# Mutating a minibinder against a Salinibacter exonuclease

The target is a 3'-5' exonuclease from Salinibacter, or possibly one domain of it. Its binding site combines an acidic patch, a helix bearing two arginines, and loops that offer backbone groups for hydrogen bonding.

Target sequence: MDVFLDTETTGSGPQDAVIEVGVVAAQGEVLIHTLVAPLAPVTRGARRVHGITDEELADAPPFATVADRLDAVFGDADRVWTFGPTYDRRMLLQTATLADRPTTRRRIQEGTWKDVQPRATHVLGDTERVALTDAARRLGVAIPTEGHHHRALYDAKLARRVWTSVRRPASG

Starting binder, 78 residues: QSIDDLSNEEFEAFLARVREKLAAHLRANGKSAVYFSAEDLQNAIPALLEEFEQLLREHGADDIPVDEFFDYLYHIFK

A model of the two together, with the target as the first chain:
């Protein structure tokens, strides 16, 4: 099974952690859509990007709860796709370490991670990596009706739709 | 003024400038601006810190620490 994953974080430093997870299956099913209790303060830069407030995070489930769902996803996935360099993999590994979830960490580490962005860039004929929303617009893929860019589920849905548009047919 | 006062269009324009600087650096070092790895990006960051600090000043955001700037860097690809 191919799945599409995106995260939001408190920041990108070595003590930062995931605060939102979105996962969508290749057929479009939403597998995970959740906030995660922060293990570090949200940096100003990260907040500028995703807009997730401390009030929204106050009732978020702990990573332990989300890790059980990640264990199931990584147990069933043949490939985990992201859009862009594998910062999501690094941040999930780091969060699993901070939360003392070594089984979840191992499943994330052993997963087969793939990146949609280089192929989308190639198909569009760009000489620099294409941004997700620019790729989606130029490829004419459907835009999610709820949420906005820089939120985990919204971006995971866009990544799936871009991938569907740029992948080679299974028969060809 | 701060980076928080930029409109979304101004913010995306700032990120486009960051992508341009990164692409130029990668090409100058014999790397593809398309098929670079996450390791290539992480290795490029120290060499680009002065340029990134200058971009922050140009946008009136020079009160942002360079460490916090890394949060903008991973979004240049989304």

All structures and binding outcomes here are predictions from a modelled interface, with nothing measured.

At the start, the binder's helix 1 and the following loop meet target T127, E128 and R129. Its helix 3 lies against target S12, G45, V49 and Y87, and its N-terminal loop reaches target R44 and R48. Mutations are always in the binder, and each mutant is compared with its parent, the best design so far.

## The target's E128 loop and the binder's helix 3

What does Y35I+E68Q do to the starting design?

Prediction: The pair is computed to be neutral, and the parent stays. Isoleucine at binder loop position 35 rests on target P118 just as tyrosine does. In helix 3, Q68 gives up the glutamate's packing against target R44 and G45 and its hydrogen bond to the G45 backbone. Elsewhere, backbone bonds to target R129 disappear while bonds to target Q117 and T7 form, so gains may offset losses.

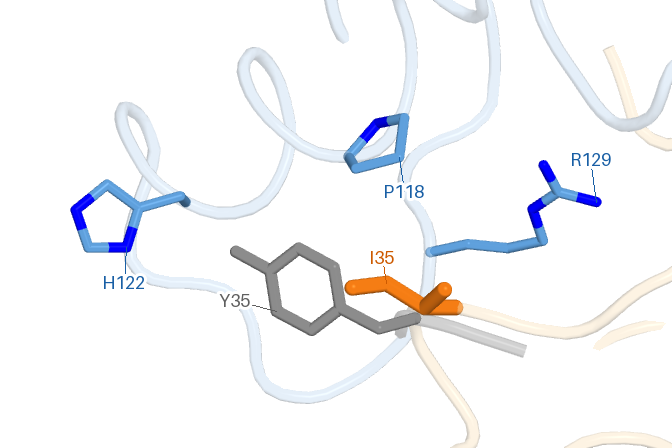
Y35I near target P118, H122 and R129, with the old side chain gray, the new one orange and target residues blue. The close-ups each come from a single predicted structure, whose polar contacts are dashed; the text goes by what most predictions agree on, which may be fewer bonds.

How does E20K+A23F, in helix 1, compare with the parent?

Prediction: This mutant is computed to be favorable and becomes the parent. Binder A23 touches only target E128, whereas F23 lies against both E128 and R129, and binder R19 gains a hydrogen bond to the R129 backbone. Charged side chains have nonpolar stems, which the larger ring plausibly covers. Position 20 only grazes target E128 with either residue, although the charge reversal could also help near that acid.

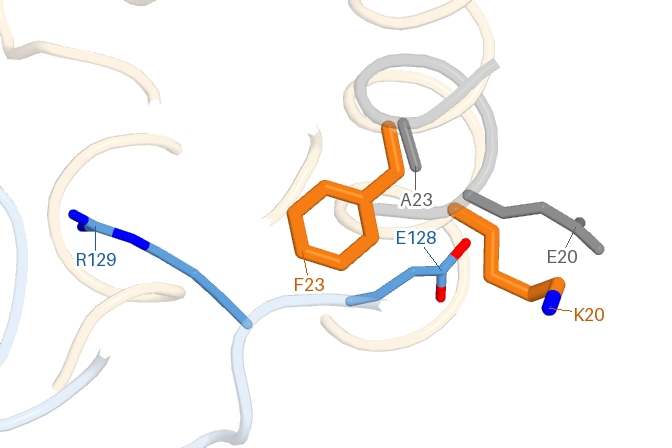
A23F and E20K with target E128 and R129.

What follows from F23R+F70I?

Prediction: The computed effect is strongly unfavorable, so the parent stands. The mutant cannot be placed reliably on the target, leaving its contacts unknown. In the parent, F23 covers target E128 and R129, while F70 in helix 3 only brushes target S12. Trading the ring for a positive charge beside R129 is a plausible cause, but the two mutations are not separated.

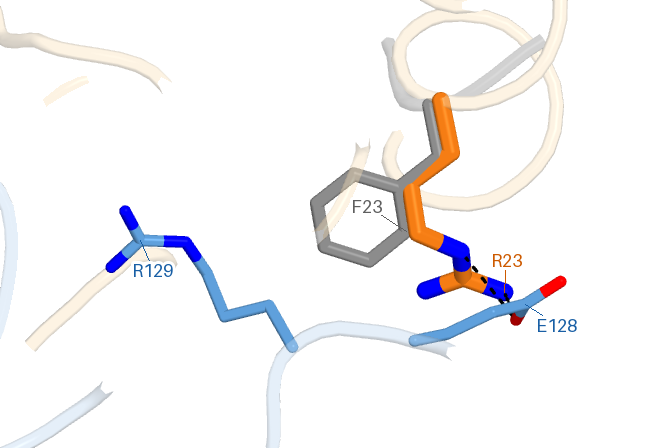
F23R with target E128 and R129.

How does the binder respond to S2E+A33N+F77Q?

Prediction: These mutations are computed to be very unfavorable and are dropped, with no dependable binding arrangement emerging. All three replace residues that contact the target. Binder S2 hydrogen bonds to target R44, A33 sits against target E128 and pairs backbones with R129, and F77 rests on target P85 with a backbone bond to Q117. Crowding at loop position 33 or weaker nonpolar packing at 77 might be responsible.

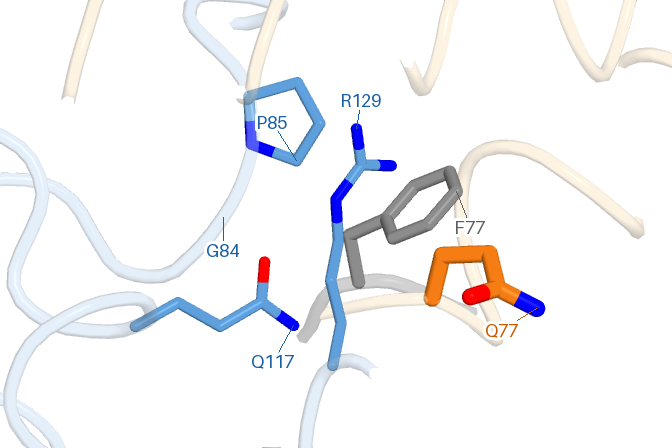
F77Q with target G84, P85, Q117 and R129.

## The acidic patch and the target's S12 loop

What is the effect of D63Q+F70M+K78R?

Prediction: Little change is computed, and the parent is kept. At the binder's C-terminus, R78 retains the lysine's salt bridges to target D6 and E8, adds one to D88 and touches Y87, but loses the backbone pairing with target L132. Binder Q63 lets go of target R44, although binder E68 now forms a salt bridge there. M70 hardly reaches target S12, and backbone bonds to target R129 are lost. The exchanges appear to cancel.

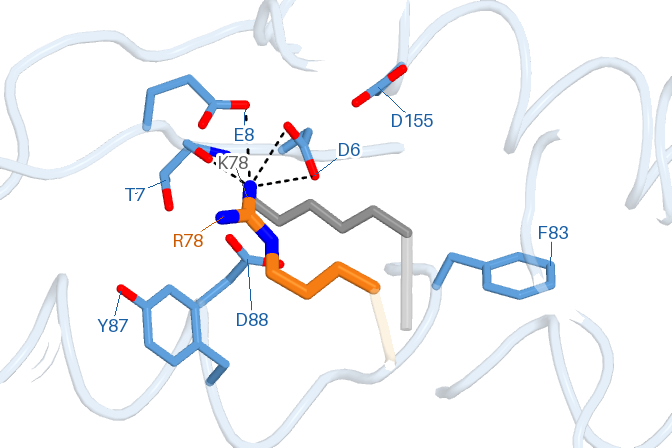
K78R among target D6, T7, E8, Y87 and D88.

Where does S7W+A33W+F70L stand against the parent?

Prediction: It is computed to be far less favorable and is set aside. Its placement is too uncertain to give new contacts. In the parent, S7 and F70 only skim target R48 and S12, respectively, whereas A33 lies where the two backbones pair at target R129. Tryptophan may be too bulky for that close approach, though the other mutations could contribute.

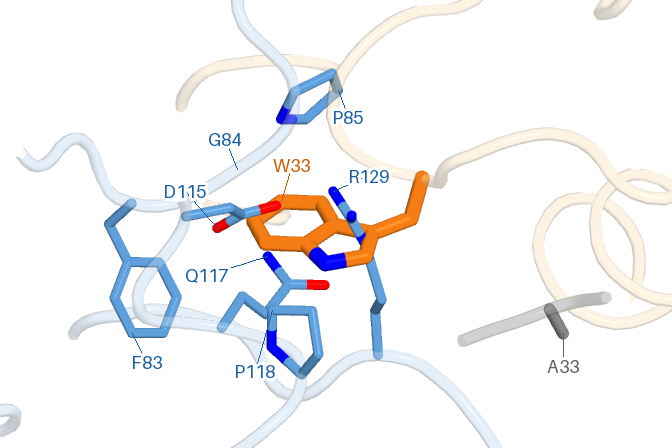
A33W laid onto the parent's pose, with target F83, P85, Q117, P118 and R129.

What happens with F70R alone?

Prediction: The mutation is computed to be favorable and is carried forward. Where phenylalanine scarcely meets target S12, arginine packs against it and forms a hydrogen bond. A polar side chain probably suits this small polar residue better than a hydrophobic ring does. Elsewhere, binder E68 replaces D63 as the salt-bridge partner of target R44, and binder I3 loses its backbone bond to target R48.

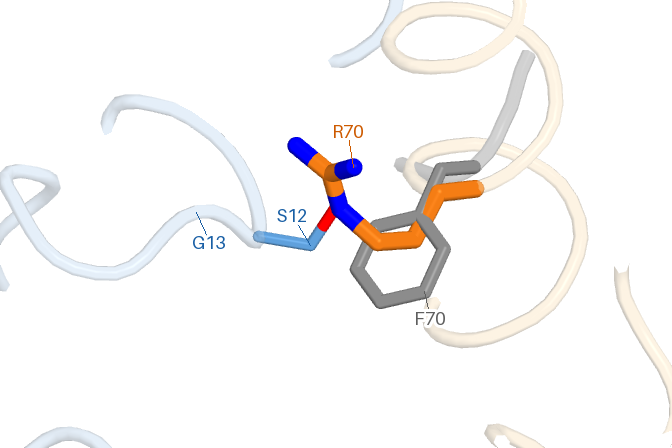
F70R with target S12 and G13.

## Around target R44 and R129

How does E12T+R19M+E68Q fare?

Prediction: A strongly unfavorable change is computed, and the parent remains. No trustworthy complex results. In the parent, E12 only grazes target H150, R19 bonds to the backbone of target R129 and rests on A131, and E68 pairs with target R44. E68Q is tolerated alongside Y35I, which casts suspicion on R19M. However, E68 has no salt bridge to lose in that earlier setting, so the comparison is imperfect.

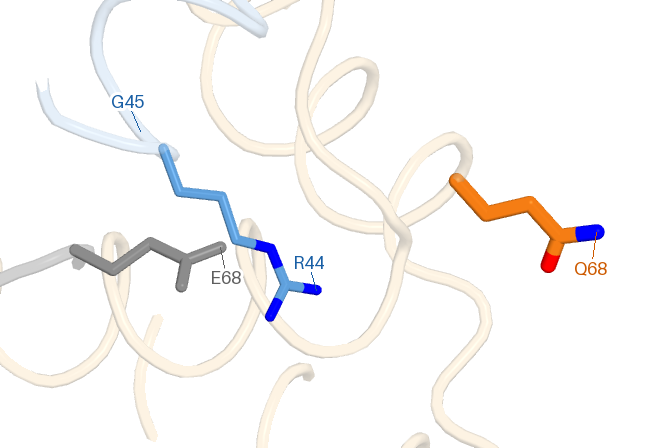
E68Q laid onto the parent's pose, with target R44 and G45.

What comes of R27P+F36R?

Prediction: This pair is computed to be highly unfavorable and is discarded, its position on the target unresolved. In the parent, R27 forms a salt bridge with target E128, and F36 packs against target R129 and makes a backbone bond to it. Proline cannot form that salt bridge and may distort helix 1, while R36 would bring like charge near R129. Either could account for the loss.

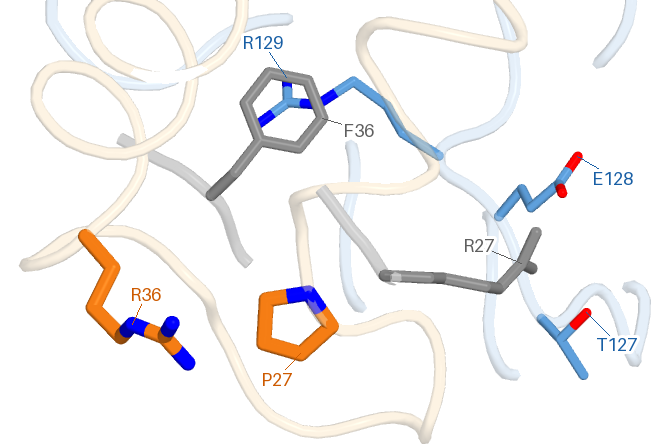
R27P and F36R laid onto the parent's pose, with target T127, E128 and R129.

## The contact faces of binder helices 3 and 1

What does R70S+F77L do in helix 3?

Prediction: The mutant is computed to be about level with the parent, which is retained. S70 loses the arginine's packing but still hydrogen bonds to target S12, supporting the idea that this bond is what position 70 contributes. L77 makes only glancing contact with target F83 and R129, where phenylalanine packs against R129. Binder K78 gains a backbone pairing with target L132, perhaps balancing the backbone bond that binder F36 loses.

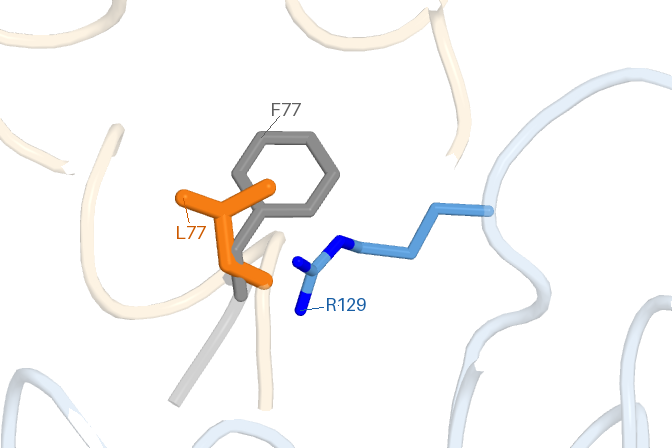
F77L with target R129.

How does L6D+D71G affect the design?

Prediction: The result is computed to be strongly unfavorable, and neither mutation is kept. Binder D71 fits against target G11 and G45 and hydrogen bonds to S12 and T43, while glycine keeps only a backbone bond to S12. The new aspartate at binder position 6 loses the leucine's backbone bond to target R48, and binder D4 and R70 lose their respective bonds from side chain to target R44 and S12. Dismantling the D71 network is a likely cause, and glycine may also loosen helix 3, but L6D could share the blame.

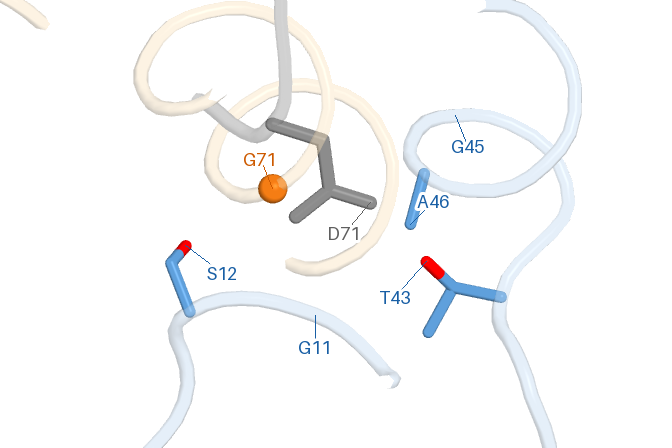
D71G with target G11, S12, T43, G45 and A46.

What is the effect of F23L by itself?

Prediction: Leucine is computed to be unfavorable, so F23 stays. L23 still touches target E128 but no longer packs against R129, much like the starting alanine. This isolated mutation suggests that hydrophobicity alone is insufficient and that the side chain should span both target residues.

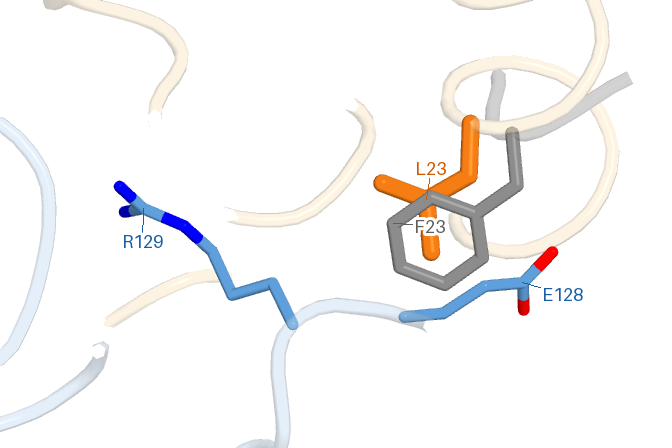
F23L with target E128 and R129.

## The loop after binder helix 1 and the end of helix 3

How does F14L+A33T+Y74F compare?

Prediction: Together these are computed to be favorable, giving a new parent. T33 preserves the alanine's contacts with target E128 and R129 and adds a hydrogen bond to the backbone of target T127. Threonine may fit because it supplies a hydroxyl with little bulk. F74 stays against target Y87 but leaves S12, and position 14 has no stable target contact before or after. Binder I3 and D4 also gain bonds to target R48, and binder F77 gains a backbone bond to target R129. No single mutation can be credited.

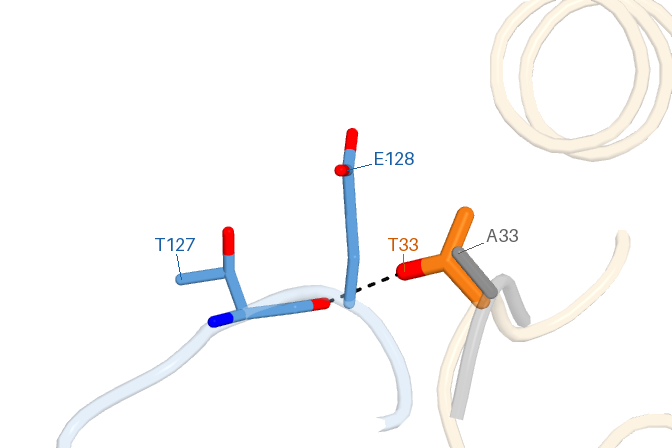
A33T with target T127 and E128.

What does H75Y do?

Prediction: It is computed to make no real difference and is not adopted. Tyrosine keeps the histidine's contact with target V49, adds packing against A46, and hydrogen bonds to target E8 and the T9 backbone. These added contacts do not explain the flat outcome.

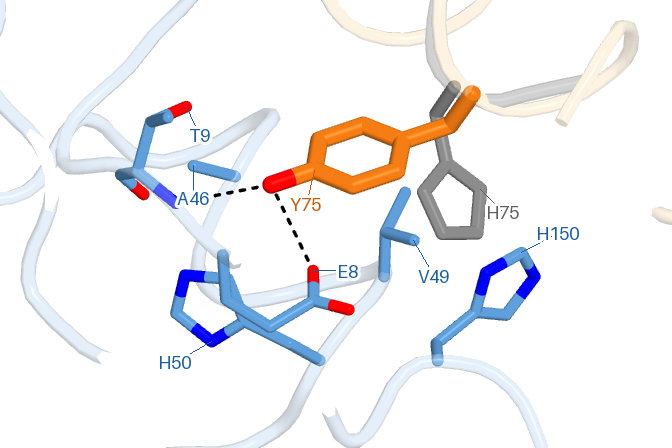
H75Y with target E8, T9, A46, V49 and H150.

And what of V34I+Q42E+H75Y?

Prediction: The combination is computed to be neutral, leaving the parent in place. I34 keeps the valine's contacts with target Q117, P118, T121 and E128 and also reaches T127. In helix 2, E42 forms a salt bridge with target R90, where glutamine has no lasting contact. Y75 now touches target H150 as well as V49. The cost of stripping water from polar groups may offset these additions.

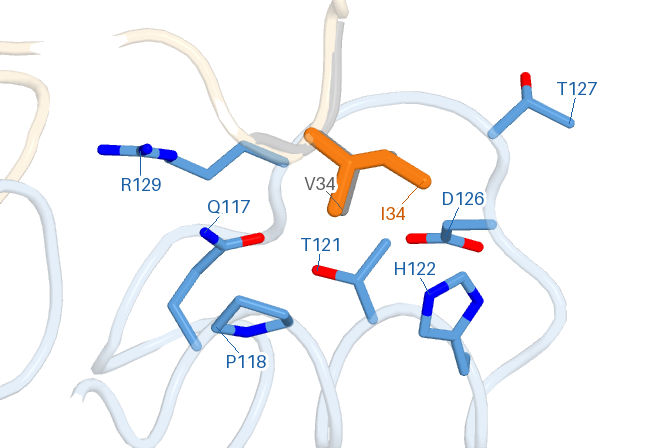
V34I with target Q117, P118, T121 and T127.

## The whole interface

The best design carries F14L+E20K+A23F+A33T+F70R+Y74F. It is computed to be far more favorable than the start, and its interface is predicted with confidence.

Final binder sequence: QSIDDLSNEEFEALLARVRKKLFAHLRANGKSTVYFSAEDLQNAIPALLEEFEQLLREHGADDIPVDEFRDYLFHIFK

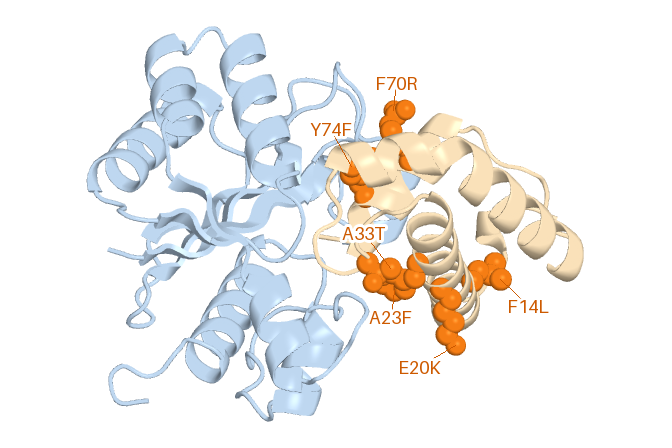
The whole final complex, with the target pale blue, the binder pale orange and side chains that differ from the start as orange spheres.

Along the target's T127 to R129 loop, the predictions favor an aromatic ring at binder position 23 and a compact residue, such as threonine, at 33. Binder R19, R27 and F36 support this contact, although their roles are probed only in combined mutants. Binder positions 34 and 35 accept more than one hydrophobic side chain against target P118.

In helix 3, the predictions favor a hydrogen-bonding side chain at 70 for target S12, aspartate at 71 for target S12 and T43, and a ring at 74 against target Y87. Leucine appears acceptable in place of phenylalanine at binder position 77, and either lysine or arginine at 78 complements the acidic patch.

The predictions argue against leucine at binder position 23 and, less certainly because other mutations accompany them, against arginine at 23 or 36, methionine at 19, proline at 27, asparagine or tryptophan at 33, glycine at 71 and glutamine at 77. Extra contacts from positions 34, 42 and 75 bring no predicted gain.